# Minibinder design against a HIT family protein from Xylanibacter rodentium

Target sequence: MKSDPKNCLYCQNNETLKSLMIEVAKLSVSRVFIFKEQTYRGRCLVAYNGHVDDLNLMSDDERNAFMADVANVTRAMQKIFNPAKINYGAYSDTLEHLHFHLIPKYEDGPDFGGVFRMNPKQVYLTDEEYAQMAEALKKEL

Starting binder sequence: EETFYYRAKNGDYYIILRKDSKGKYYLIEVFFDNFGEISDFYKYELDEKEFKLFKKYLEKFFKQ

Folding the sequences together gives this model.
Amino acid sequence: MKSDPKNCLYCQNNETLKSLMIEVAKLSVSRVFIFKEQTYRGRCLVAYNGHVDDLNLMSDDERNAFMADVANVTRAMQKIFNPAKINYGAYSDTLEHLHFHLIPKYEDGPDFGGVFRMNPKQVYLTDEEYAQMAEALKKEL
Amino acid sequence: EETFYYRAKNGDYYIILRKDSKGKYYLIEVFFDNFGEISDFYKYELDEKEFKLFKKYLEKFFKQ
């Protein structure tokens, strides 16, 4: 069942989630993660705390707080990575837990001027590099 | 913790080998829709011997 929290990797905080991303911090109504595949260096994901499918299903206050959380992550990413632009994506036809991908783009980097690829390559960092990225983000949040 | 990624050539899924912080071993399949978002996943617990055998096999036939 698409809407069952028992089958949601974000609700269960399971090993599938941990294999794909690293939790950096808990924000007001969300959690922010570093996505482990780093073709777009600094790529983050912000997941709403509740098991909610879409923006209209949150209260106005929670929706505003969620978008403020996203904006705060954007500010942190801009300071740390100095991207030319950040692209945002909320696509999840089968997993009904609201989350945004935050995709930093660089003028001489992949896919600048075009649509980002959700699973572009297999560019992984070292454990030390992930830890440094997480620490830098935590400091700015 | 250790995580190794083996992506199918068609890009439709990963096979993931993972050792968690408690020392448990897993084989995980993650399937993607046409856009590249997660559409399904399955988790299989492994013992250490199975993990090492899967890792050796997958590294021979896939690239991380």
């Amino acid at each position: 069942m698409k809407s069952d929290p028992k089958n949601c990797l974000y609700c269960q905080n399971n090993e599938t989630l941990k294999s794909l991303m690293i939790e950096v911090a808990k924000l007001s109504v969300s959690r922010v993660f570093i996505f482990k595949e780093q073709t777009y260096r600094g790529r983050c994901l912000v997941a709403y705390n509740g098991h909610v499918d879409d923006l209209n299903l949150m209260s106005d206050d929670e929706r505003n707080a969620f978008m403020a959380d996203v904006a705060n992550v954007t500010r942190a990413m801009q300071k740390i990575f100095n991207p030319a632009k950040i692209n945002y994506g909320a696509y999840s036809d089968t997993l009904e837990h609201l989350h945004f991908h935050l995709i930093p783009k660089y003028e001489d980097g992949p896919d600048f001027g075009g649509v980002f690829r959700m699973n572009p390559k297999q560019v992984y960092l070292t454990d030390e590099e992930y830890a440094q990225m997480a620490e830098a983000l935590k400091k700015e949040l | 913790e250790e995580t190794f990624y083996y992506r199918a050539k068609n890009g439709d899924y990963y096979i993931i080998l993972r050792k968690d912080s408690k020392g448990k071993y897993y084989l995980i399949e993650v399937f993607f829709d046409n856009f590249g978002e997660i559409s399904d996943f399955y988790k299989y617990e492994l013992d250490e011997k199975e993990f090492k055998l899967f890792k050796k096999y997958l590294e021979k036939f896939f690239k991380q």

All structures and binding outcomes here are computational predictions, untested by experiment.

## The surfaces around target E15 and Y91

Round 1 introduced D20N and F35R into the binder, and predicted affinity was higher. D20, on strand 2, had placed a negative charge beside target E15, whereas the neutral asparagine hydrogen-bonded to it. In the binder loop, F35 had rested against target Y91 and M118; arginine stayed against Y91 and formed hydrogen bonds to it and the F116 backbone. Either change could have helped, and the pair became the working design.

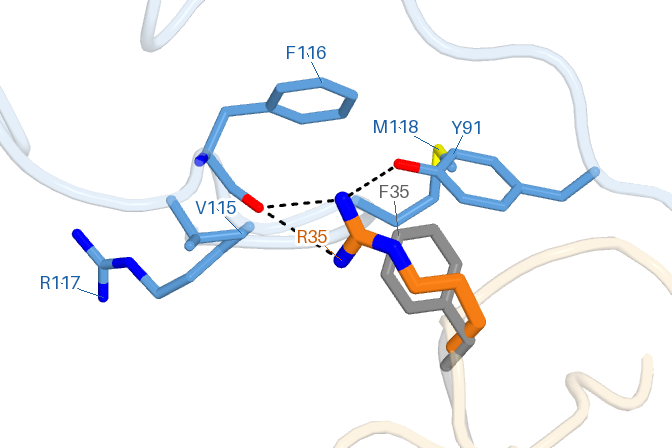
F35R near target Y91, F116 and M118, with the old side chain gray, the new one orange and target residues blue. The close-ups each come from a single predicted structure, whose polar contacts are dashed; only those that persist from model to model count as bonds in the text.

Round 2 combined R18A, I38V and S39A, and the design ranked far lower. On strand 2, R18 had formed a salt bridge with target E15. Loop residue I38 had lain against target L20, while S39 on strand 4 only grazed T94. The mutant could not be placed reliably on the target, so its contacts were unknown, although losing both charge pairing and hydrophobic bulk was a plausible cause.

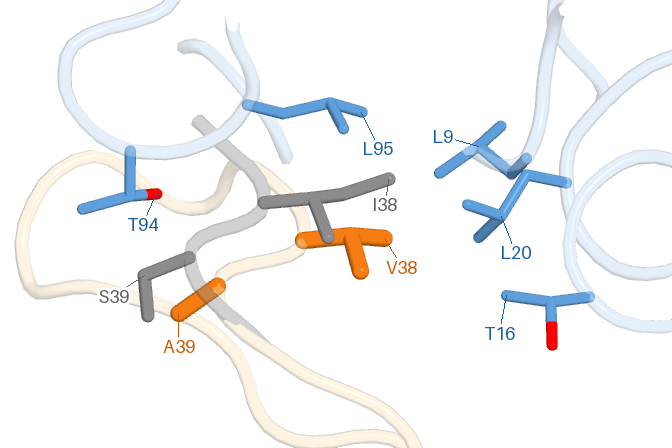
I38V and S39A with target L9, L20, T94 and L95.

With Y26F, S39A and K43Q in round 3, the modelled interaction got stronger. K43, on strand 4, had scarcely reached target E15, but glutamine hydrogen-bonded to the backbone of E15 and T16 and to the T16 side chain. F26 on strand 3 kept the tyrosine's contact with target E15, and A39 remained at the fringe of T94. The amide's new bonds offered the likeliest explanation, though it was not tested alone. All three mutations were carried forward.

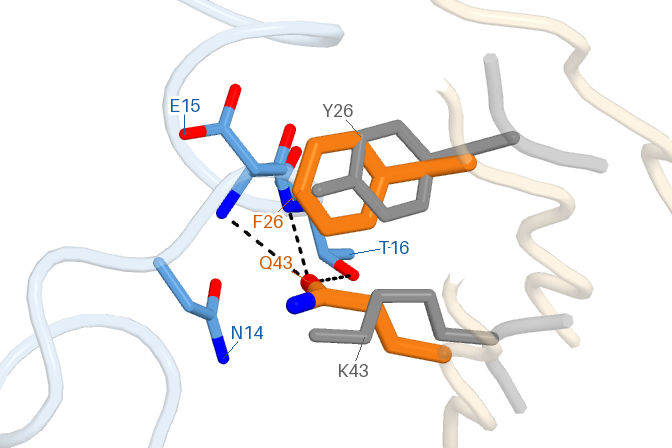
K43Q and Y26F beside target N14, E15 and T16.

Round 4 paired R18A with Q43E and ranked lower than the working design. Alanine gave up the arginine's salt bridge to target E15 and its contact with K18. Glutamate preserved the hydrogen bonds of Q43, but brought a negative charge toward target E15. Both changes plausibly made the binder less suited to this acidic spot.

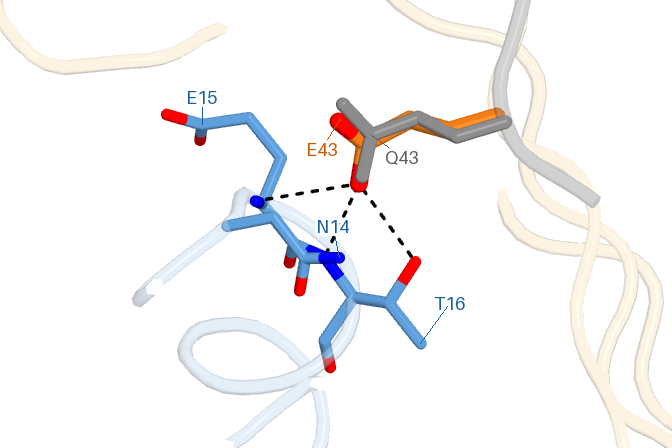
Q43E beside target N14, E15 and T16.

After R18E and R35L in round 5, predicted affinity was much lower. The charge reversal at binder position 18 turned attraction to target E15 into repulsion. Leucine still lay against target Y91 and M118, but could not form the salt bridge to D93 that R35 made in the working design. Electrostatics had thus apparently worsened at separate sites.

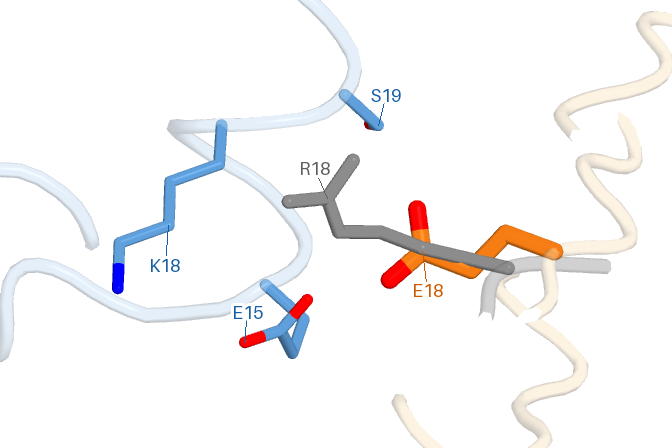
R18E with target E15, K18 and S19.

Round 6 tested T3P, R18A and V30I, and the modelled interaction became much weaker. Proline on strand 1 lost the threonine's contact with target S19, and it also lacks the backbone NH used in strand pairing. A18 again left target E15 without its salt bridge. On strand 3, I30 reached target T16 and L20 more fully than valine had, evidently without compensating.

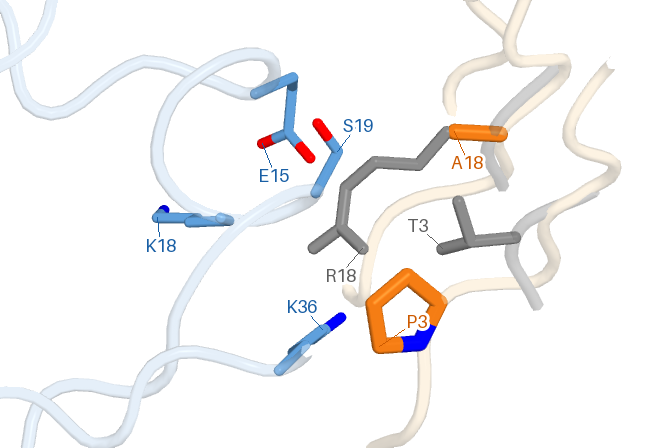
R18A and T3P with target E15, K18, S19 and K36.

## The binder loop and neighboring strands

The round 7 design, carrying I38N and D40H, ranked far lower. I38 had covered target L20, whereas asparagine sat by D93 and T94 instead. Histidine on strand 4 also met target T94, where aspartate had made no lasting contact. Exchanging a hydrophobic contact for polar neighbors may have been costly, though the two mutations were not separated.

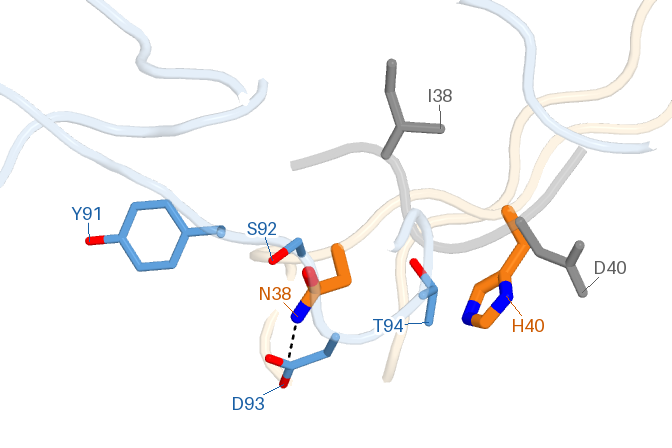
I38N and D40H near target S92, D93 and T94, with the old binder superposed on the new pose.

Round 8 brought G11I and R35L, and predicted affinity was essentially unchanged. The loop glycine's backbone hydrogen bond to target K121 disappeared. Leucine again kept contact with target Y91 and M118 while giving up the D93 salt bridge. Neither polar interaction therefore seemed essential, which suggested that R18E had driven the drop in round 5. The working design was retained.

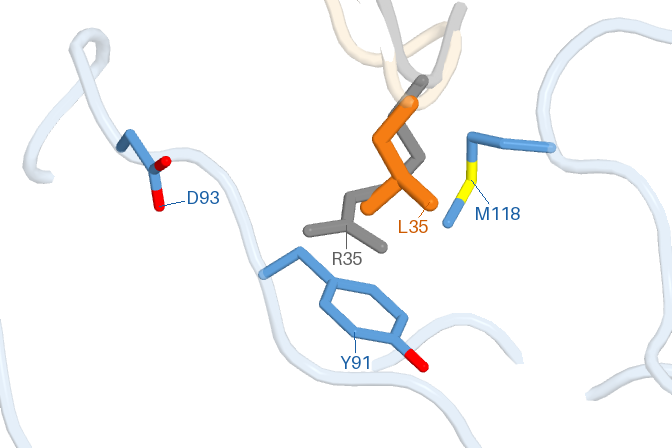
R35L with target Y91, D93 and M118.

In round 9, N20D, R35F and Q43K restored three starting residues, and the modelled interaction was much weaker. D20 faced target E15 with a like charge instead of a hydrogen bond. F35 touched target Y91 and M118 but could not pair with D93, and K43 lost the glutamine's bonds to E15 and T16. Since leucine had been tolerated at position 35, the losses around E15 were the more probable cause.

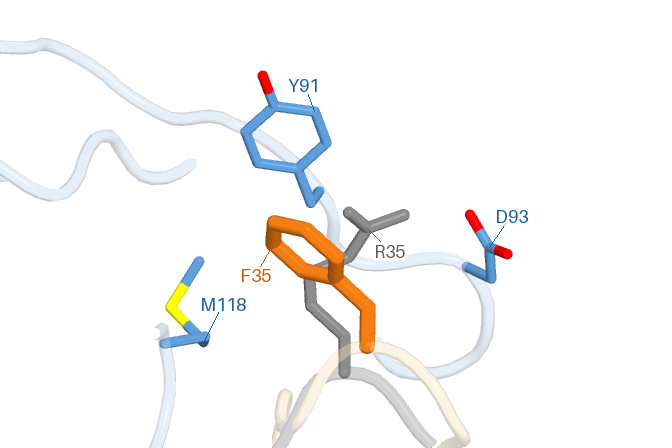
R35F with target Y91, D93 and M118.

I28V, V30A and Q43F followed in round 10, giving a design that ranked far lower. On strand 3, V28 kept target T16 but no longer reached E15, and A30 lost the valine's faint contact with T16 and L20. Phenylalanine lay against target N14, with no polar group to replace the hydrogen bonds of Q43. Thinner packing and lost bonds probably both contributed.

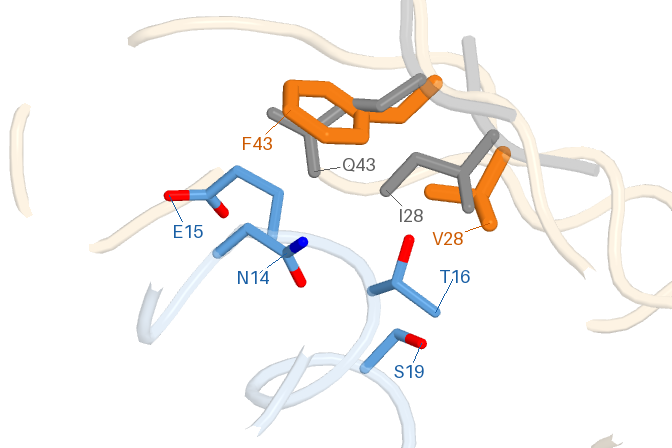
Q43F and I28V with target N14, E15, T16 and S19.

Predicted affinity with Y14Q and R35W, in round 11, was lower. On strand 2, glutamine preserved the tyrosine's hydrogen bond to target Y124 but lost its contact with K121. Tryptophan touched target Y91 without the arginine's links to M118 and D93. The smaller surface of Q14 or an awkward fit of the indole could have been responsible.

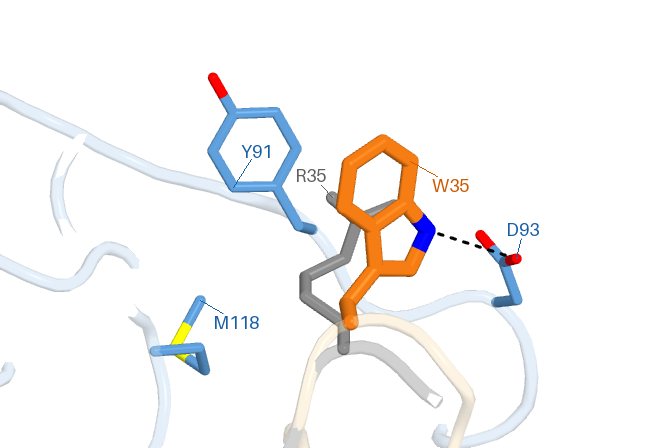
R35W with target Y91, D93 and M118.

Round 12 applied R18A and I38V, and the modelled interaction weakened. The salt bridge to target E15 was lost, and valine contacted target L9 and L95 in place of L20. Binder Y5 also lost its hold on target S19. Every design lacking R18 had now fared worse, implicating the arginine, although it had always changed alongside other residues.

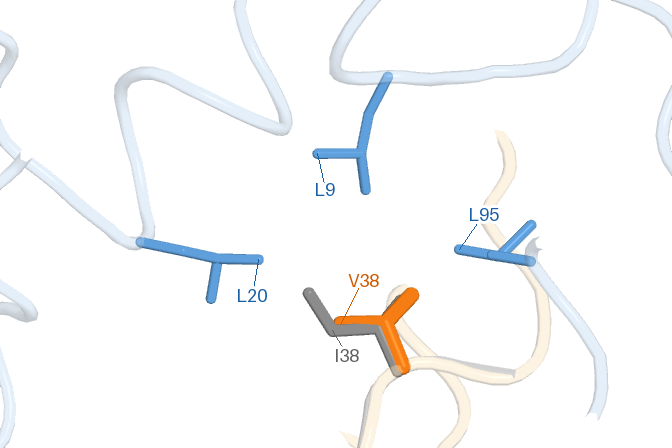
I38V among target L9, L20 and L95.

Round 13 combined R18A, F32Y and R35N and ranked lower. F32, on strand 3, had touched target K121; tyrosine added a hydrogen bond to it and contact with N119. Asparagine hydrogen-bonded to target D93 and the Y91 backbone, but lacked the arginine's salt bridge and M118 contact. These new bonds apparently did not make up for the losses, which again included the pairing of R18 with target E15.

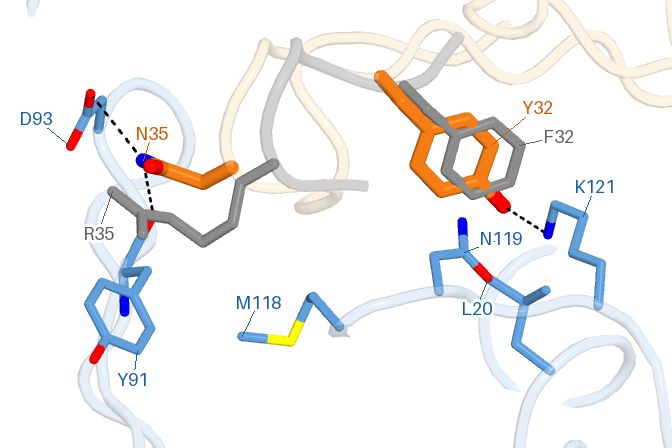
R35N and F32Y with target Y91, D93, M118, N119 and K121.

For G11R and I38E in round 14, predicted affinity was lower. Arginine found no stable partner, and the glycine's backbone bond to target K121 was lost. Glutamate still lay against target L20, but put a carboxylate where isoleucine had offered only hydrocarbon. Because position 11 had tolerated a substitution in round 8, a charge beside this hydrophobic surface was the likelier problem.

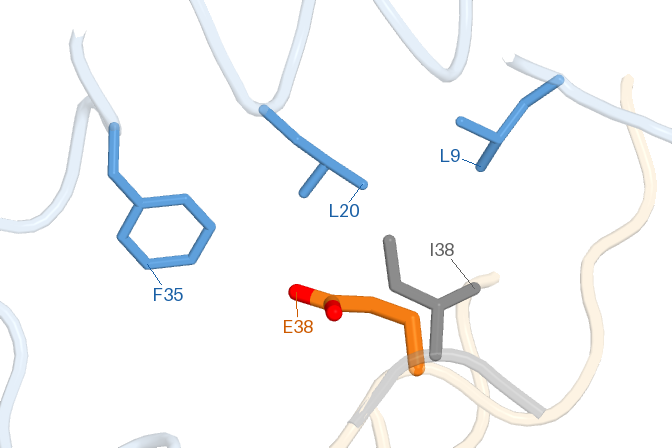
I38E near target L9 and L20.

## Contacts with target N119 to Y124 and L9 to L20

Round 15 introduced R7K and D40Y, and the modelled interaction got stronger. R7, on strand 1, had rested against target K121; lysine instead hydrogen-bonded to the N119 backbone and lay along Q122. Neither D40 nor Y40 held a persistent contact, so any effect there was presumably indirect, perhaps because tyrosine suits a β-strand better. Credit could not be divided, and both mutations entered the working design.

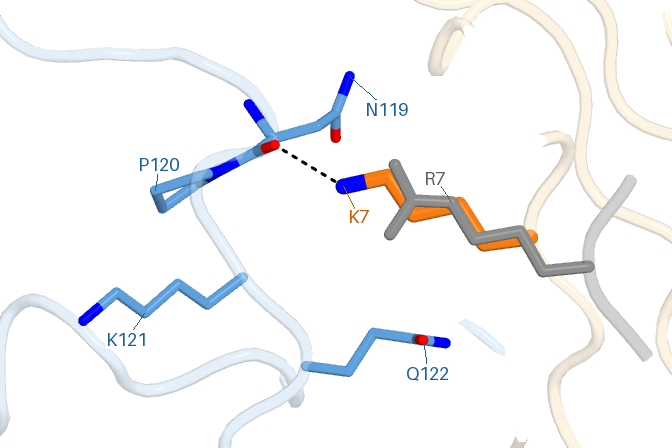
R7K beside target N119, P120, K121 and Q122.

With Y5H and F32W, the round 16 design ranked far lower. Histidine on strand 1 kept the tyrosine's hydrogen bond to the target S19 backbone and its contact with Y124. Tryptophan kept the phenylalanine's contact with target N119 and added L20. These local contacts did not explain the drop. Elsewhere, binder K7 and R35 lost their bonds to the target backbone, possibly reflecting a shifted fit.

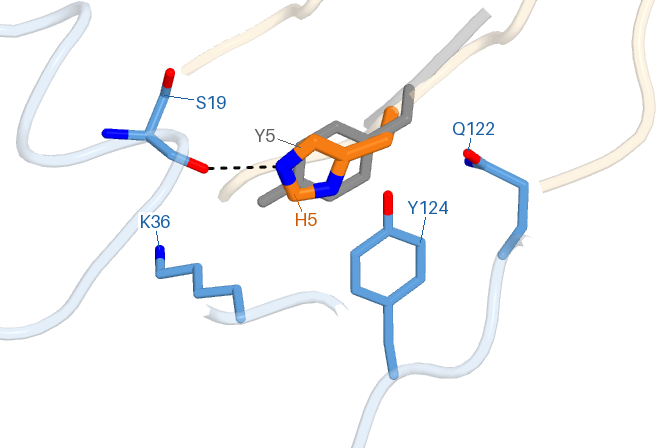
Y5H with target S19, K36, Q122 and Y124.

Round 17 paired V30I with F41W, and predicted affinity was lower. I30 again filled out the contact with target T16 and L20. On strand 4, F41 had nestled among target N7, C8, L9, N14 and T16, whereas tryptophan retained only L9 and T16. The larger ring thus seemed to fit this recess less well.

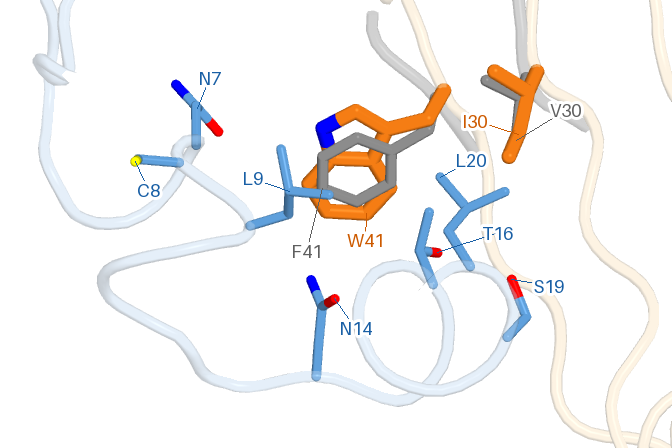
F41W and V30I with target N7, C8, L9, N14, T16 and L20.

In round 18, I28H and D33Y made the modelled interaction much weaker. I28 had lain against target E15 and T16, while loop residue D33 only skimmed S92 and D93. No dependable bound arrangement emerged for the mutant. A polar ring may have disrupted the close fit at position 28, but an effect of the tyrosine could not be excluded.

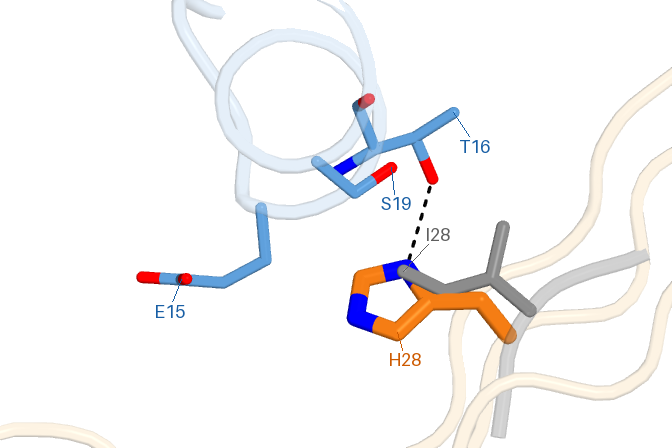
I28H with target E15, T16 and S19.

Round 19 tested K7R, V30I and D47T, and the design ranked about level with the working design. Arginine kept the lysine's contacts with target N119 and Q122 and added a bond to the K121 backbone. I30 touched target T16 and L20, while loop position 47 stayed out of contact. The extra contacts brought no net gain, and the mutations were not kept. This tolerance of V30I pointed toward F41W as the cost in round 17, and suggested that lysine was not essential at position 7.

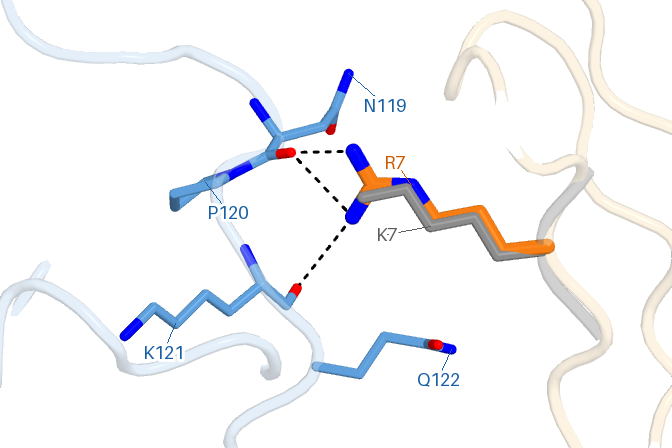
K7R beside target N119, P120, K121 and Q122.

## The complete interface

The best design overall came from round 15 and carried R7K, D20N, Y26F, F35R, S39A, D40Y and K43Q. It ranked far higher than the starting binder, and its interface was predicted with confidence.

Final binder sequence: EETFYYKAKNGDYYIILRKNSKGKYFLIEVFFDNRGEIAYFYQYELDEKEFKLFKKYLEKFFKQ

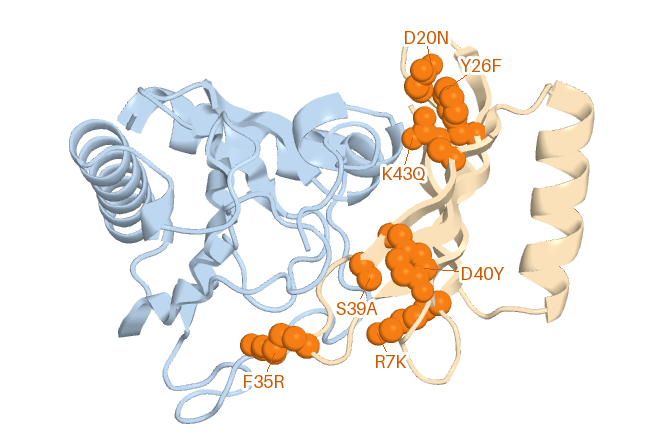
The whole final complex, with the target pale blue, the binder pale orange and side chains that differ from the start as orange spheres.

Although mutations were always tested in combination, the predictions most consistently favored complementing target E15 and T16. The preferred binder offered a positive R18 for the salt bridge, neutral hydrogen-bonding amides at N20 and Q43, and hydrophobic support from F26 and I28. Beside this patch, the models favored I38 against target L9 and L20, and a phenylalanine-sized ring at binder position 41.

Binder position 35 accepted arginine or leucine against target Y91 and M118, and position 7 accepted lysine or arginine near target N119. The models also favored keeping binder Y5 and Y14 near target S19, L20 and Y124. Binder G36 bonded to target N119, and E37 to H99 and H101, but neither was varied, so their importance remained untested.

The predictions argued against acidic side chains at binder positions 18, 20 and 43, removal of R18, polar or smaller residues at 28 and 38, and tryptophan at 32, 35 or 41. Overall, they favored matched charges and hydrogen bonds around target E15, flanked by hydrophobic side chains sized to fit.